Designing a minibinder against a bacterial FtsJ-domain protein

A tryptophan in a loop, with arginines and tyrosines around it, was the most distinctive residue of this site on a bacterial ribosomal RNA methyltransferase FtsJ domain-containing protein. All structures and binding effects were predicted by computer, not measured.

Target: MEYVSRAGIKMAHALDAFQIDVTGFECADFGCNAGGFTDCLLKRGATKVIAVDTGYGMLDWKLRNDPRVDVRERTNVLYSPVPPEGVDIVVLDMAWTRQRHSIPVAVRWLRPTGCIVALIKPHYESQGDERKALVKGCLPAHIAVDVVHRVLAEMPEFGVQVIADCPSPLEGGGGNSEHLALLRLTNKPAVE

Starting binder: GREFLEKFKEMVKEFAEVFENAKNEEDYKKLKKMAKEIRDYLASSPNKYDKQFARIMEDKIEAADDFDSPELLEHLVIMVEIFLEFMEKLAKQ

The 93-residue binder met the target through its third and fourth helices. Each mutant was built on the best design so far and compared with it.

1. G to S at position 1 was paired with E to N at position 85. G1 had no lasting target contact, while E85 formed a salt bridge with target R74. Predicted binding went down. The complex could not be modelled confidently, leaving the cause unknown.

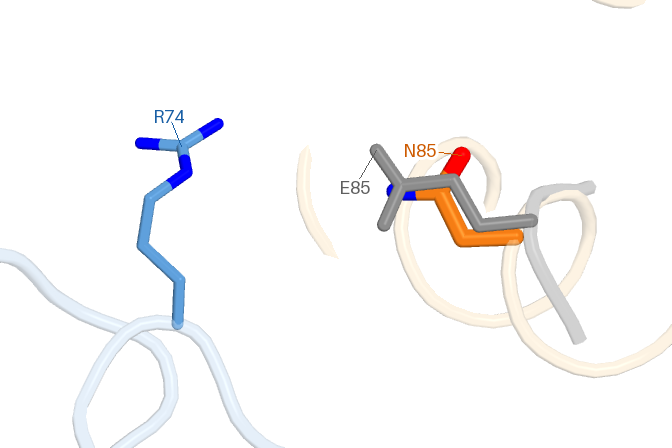
E to N at position 85 beside target R74, with the old side chain gray, the new one orange and target residues blue. In every panel, a dashed line is a polar contact in that particular model; the description keeps to bonds found in a majority of the models.

2. D to S at position 66 came with I to D at position 82. D66 had bridged to target R131 and touched L134; I82 had rested against target T54 and R74. Predicted affinity fell, and no reliable pose emerged. Putting a charge at a hydrophobic contact may have been costly.

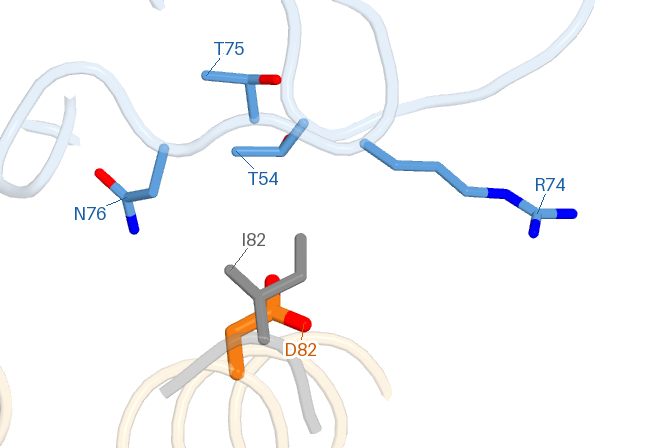
I to D at position 82, with target T54, R74, T75 and N76.

3. This mutant combined R to D at position 55, I to L at position 82 and E to N at position 85. R55 had grazed target H101, I82 had touched T54 and R74, and E85 had paired with R74. The modelled interaction gained strength, and all three were kept. D55 formed a salt bridge with target R100 and met H101, while L82 additionally reached T75. Better charge matching and packing plausibly outweighed the loss of R74's salt bridges to binder positions 81 and 85.

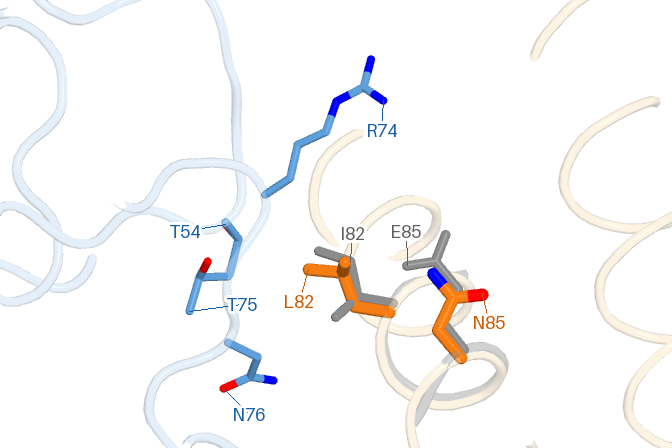
I to L at position 82 and E to N at position 85, with target T54, R74, T75 and N76.

4. F to K at position 53 accompanied K to I at position 60. F53 had leaned on target Y79; K60 had lain against target W96, hydrogen bonding to its backbone and to T97. Computed binding dropped sharply. Without a trustworthy pose, loss of the aromatic contact with Y79 was only a possible explanation.

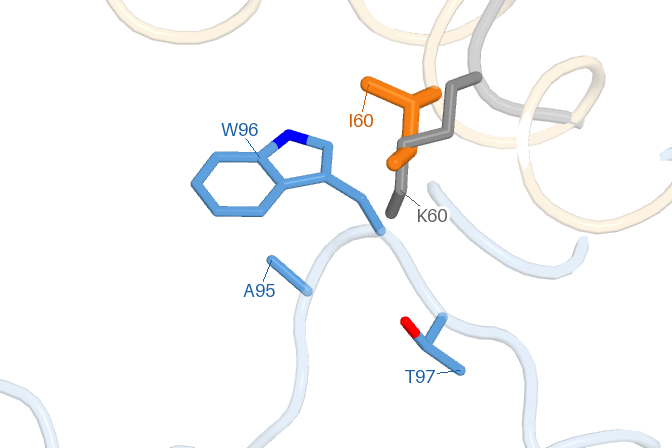
K to I at position 60, with target A95, W96 and T97.

5. F to H at position 53 was joined by D to Q at position 59. F53 had contacted target Y79, and D59 had formed salt bridges with target R98 and R100 and a hydrogen bond with H101. Predicted affinity fell steeply, with the binder's placement uncertain. Neutral glutamine cannot form salt bridges and histidine is more polar than phenylalanine, so either could have contributed.

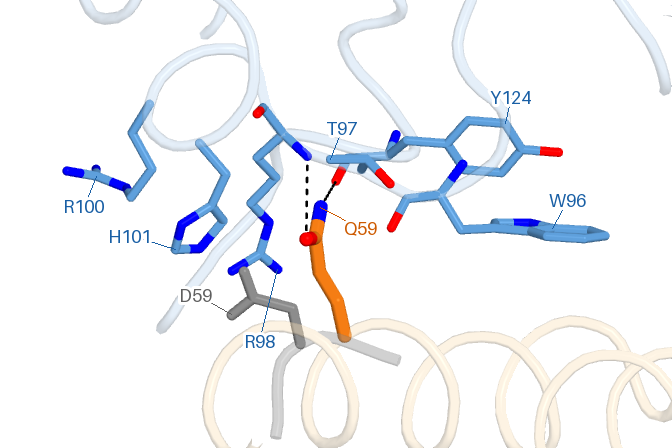
D to Q at position 59, with target residues including R98, R100 and H101.

6. The replacements were A to Q at position 63 and K to L at position 89. A63 had touched target W96, while K89 had no persistent partner. The predicted interaction strengthened, and both were carried forward. Q63 stayed against W96 and hydrogen bonded to the backbones of target W96 and Y124, which alanine's methyl group cannot do. That was the likelier source of the gain, since L89 remained off the interface.

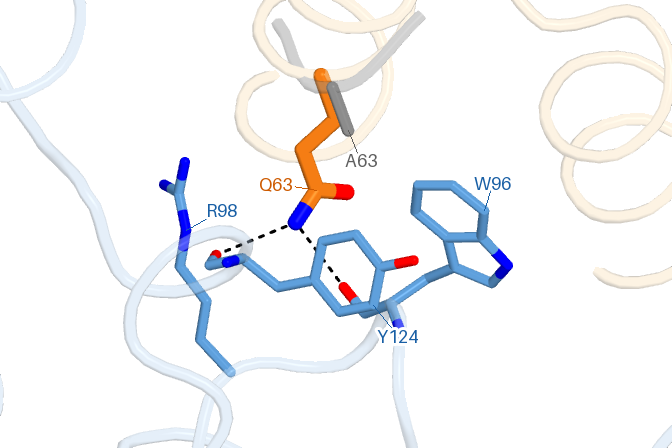
A to Q at position 63, with target W96, R98 and Y124.

7. F to M at position 67, I to Q at position 78 and F to H at position 86 were made together. F67 had nestled among target W96, H123, Y124, L134 and G137; I78 had touched T54, and F86 had touched Y79. Predicted binding went far down. The binder shifted, M67 retained only W96, and Q78 merely brushed the target. H86 gained a hydrogen bond to Y79, which apparently could not offset the lost hydrophobic packing.

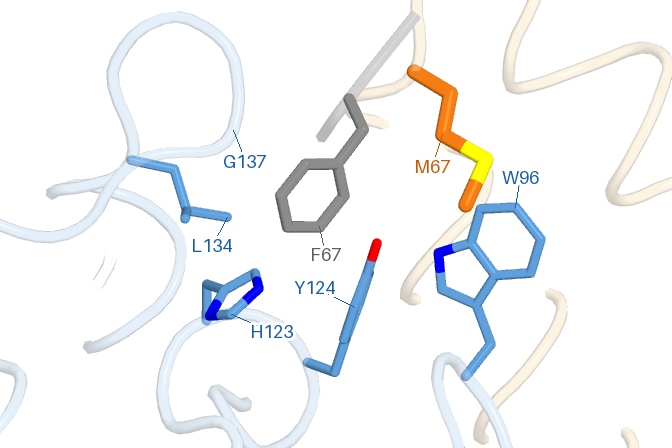
F to M at position 67, with target W96, H123, Y124, L134 and G137.

8. F to L at position 53 came with H to F at position 75. F53 had rested on target Y79, while H75 had touched target W96 and hydrogen bonded to T54. Computed affinity fell greatly. L53 hardly reached Y79, F75 kept W96 but could not make the hydrogen bond, and binder Q63 lost its bond to the W96 backbone. Both replacements may have loosened the fit.

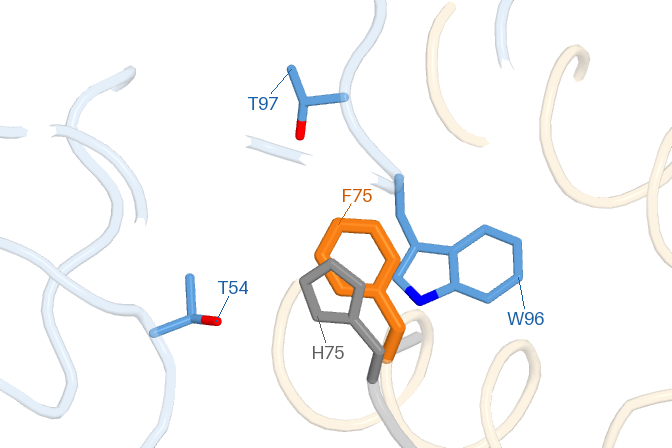
H to F at position 75, with target T54, W96 and T97.

9. V to K at position 18, away from the interface, accompanied H to F at position 75, where histidine had engaged target T54 and W96. The modelled interaction lost strength. F75 touched both residues without hydrogen bonding, and K18 found no partner. The smaller loss than in mutant 8 hinted that L53 had been harmful there, although K18 might have had its own effect on the fold.

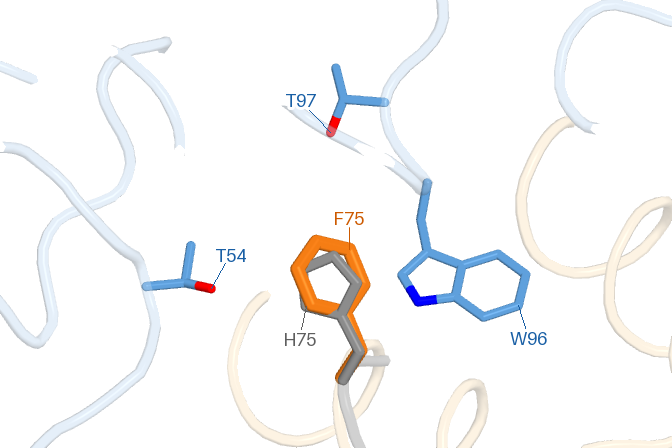
H to F at position 75, with target T54, W96 and T97.

10. D to T at position 66 was combined with F to H at position 86. D66 had touched target L134 and bridged to R131; F86 had lain against target Y79. Predicted binding dropped heavily. T66 only skimmed its neighbours, H86 still met Y79, and binder Q63 lost its bond to the W96 backbone. Either the missing charge or the more polar ring could have been responsible.

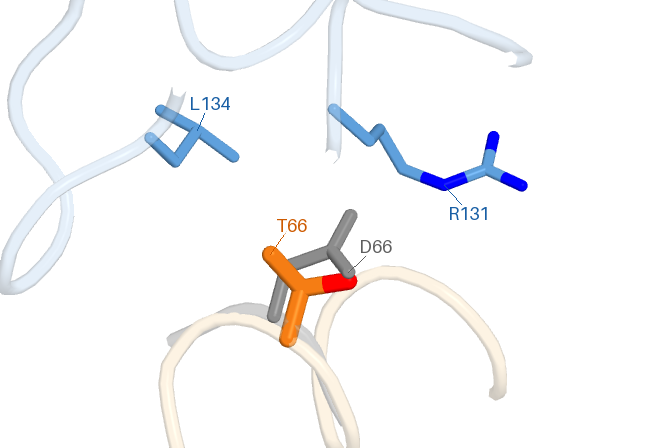
D to T at position 66, with target R131 and L134.

11. Q to I at position 52 was paired with L to I at position 82. Q52 had brushed target Y79, and L82 had spanned target T54, R74, T75 and N76. Predicted affinity fell a long way. I52 lost touch with the target and I82 no longer reached N76. Leucine's shape may have fitted better, but these modest changes did not fully explain so large a loss.

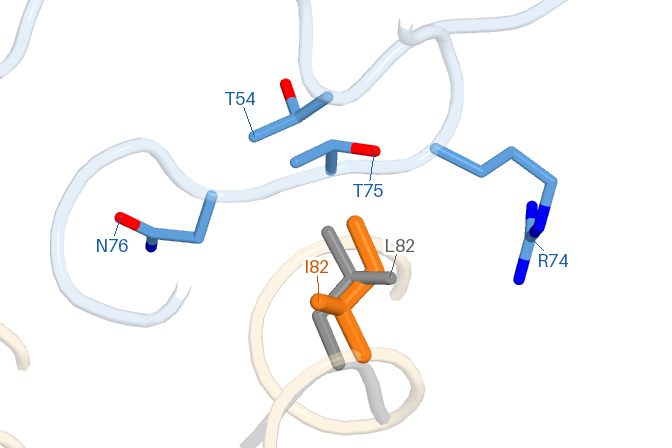
L to I at position 82, with target T54, R74, T75 and N76.

12. K to L at position 60 came with E to V at position 81. K60 had lain along target W96 and bonded to its backbone; E81 by then had no regular partner. The computed interaction gained strength, and both were kept. L60 stayed against W96, while V81 made no lasting contact. Binder Q52 gained a hydrogen bond to target Y79, and H75 lost its bond to T54. Leucine may have covered the tryptophan without the cost of burying a charge.

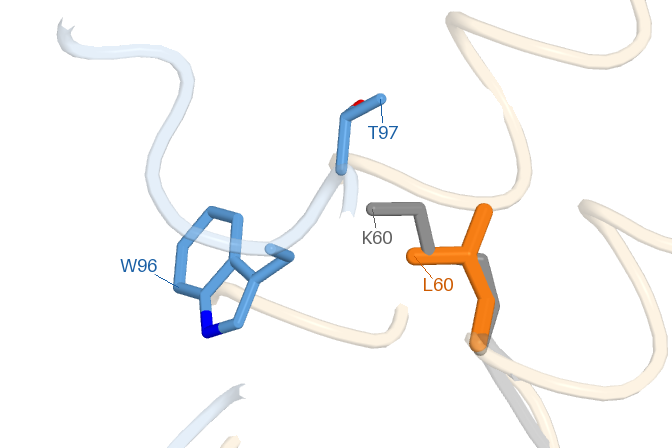
K to L at position 60, with target W96 and T97.

13. I to V at position 56 accompanied D to T at position 66. I56 had touched target H101, and D66 had engaged target R131 and L134. Predicted binding stayed about level, and neither was adopted. V56 met target L78 and H101, T66 hydrogen bonded to R131, and binder D55 regained a salt bridge to R100 that had lapsed. Threonine's tolerance here cast suspicion on H86 in mutant 10, although compensation was possible.

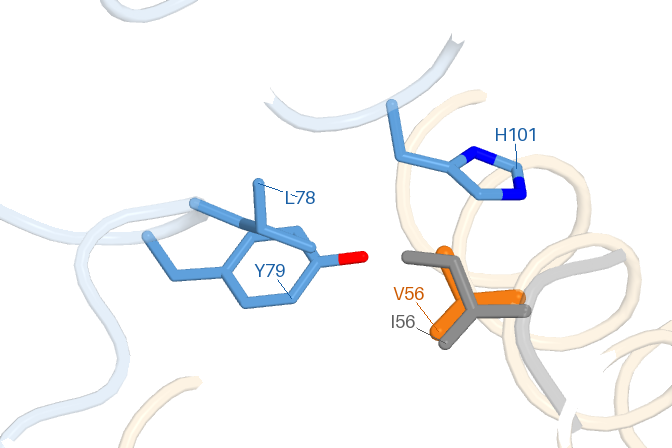
I to V at position 56, with target L78, Y79 and H101.

14. F to L at position 53 and H to F at position 75 were tried on the updated design, where F53 touched target Y79 and H75 touched W96. Modelled affinity fell sharply. F75 kept W96, but the binder shifted, L53 scarcely met Y79, and binder Y49 and Q52 lost their contacts with it. H75 had already lost its hydrogen bond, so weaker packing around Y79 seemed the better explanation.

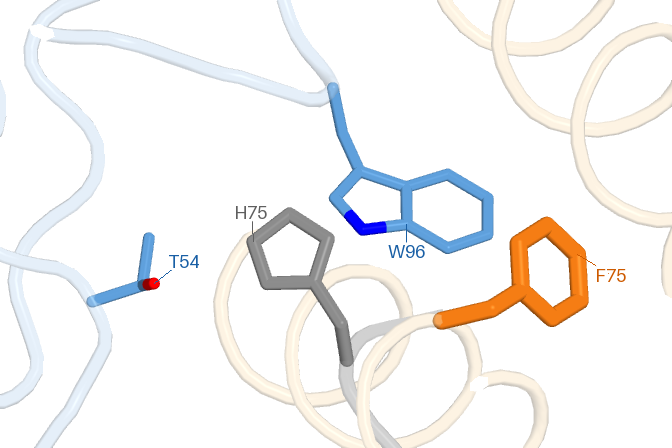
H to F at position 75, with target T54 and W96.

15. F to A at position 67 was made with E to D at position 71. F67 had contacted target H123, Y124, L134 and G137, while E71 had grazed W96. The predicted interaction weakened. D71 still grazed W96, but A67 lost hold of the target, and binder Q63 lost its bond to the Y124 backbone. Alanine was probably too small to fill the ring's place.

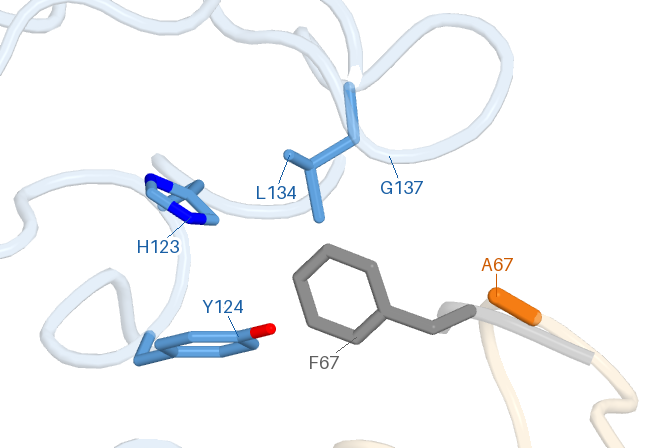
F to A at position 67, with target H123, Y124, L134 and G137.

Mutant 12 was the best overall, with a confidently modelled interface and far better predicted binding than the start. It carried the replacements D55, L60, Q63, V81, L82, N85 and L89.

Final binder: GREFLEKFKEMVKEFAEVFENAKNEEDYKKLKKMAKEIRDYLASSPNKYDKQFADIMEDLIEQADDFDSPELLEHLVIMVVLFLNFMELLAKQ

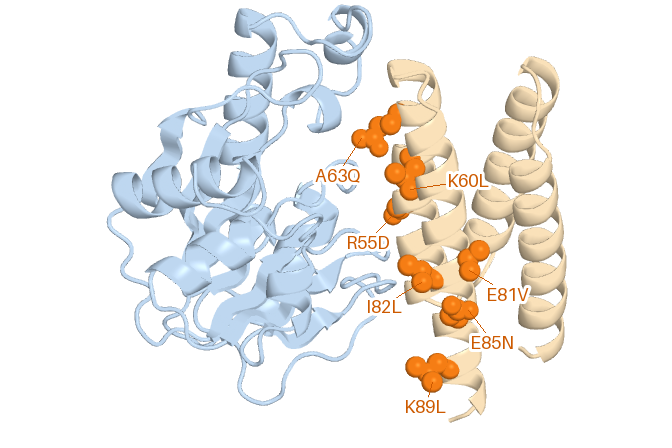
The final complex, with the target pale blue, the binder pale orange and side chains differing from the start as orange spheres.

Because replacements always came in groups, individual preferences remained inferences. The predictions favored phenylalanines at binder positions 53 and 86 against target Y79, and at 67 against H123, Y124 and L134. Around target W96, they favored leucine at 60, histidine at 75 and a glutamine at 63 that could reach the target backbone. Leucine at 82 suited the patch around target T54 and N76.

The predictions also favored acidic binder residues at 55, 59 and 62 facing target R98, R100 and R131, while the charge at 66 and salt bridges to R74 appeared dispensable. They disfavored designs that put a charge at 82, neutralized 59, made 75 a phenylalanine, or exchanged the phenylalanines at 53, 67 and 86 for smaller, nonaromatic or more polar side chains.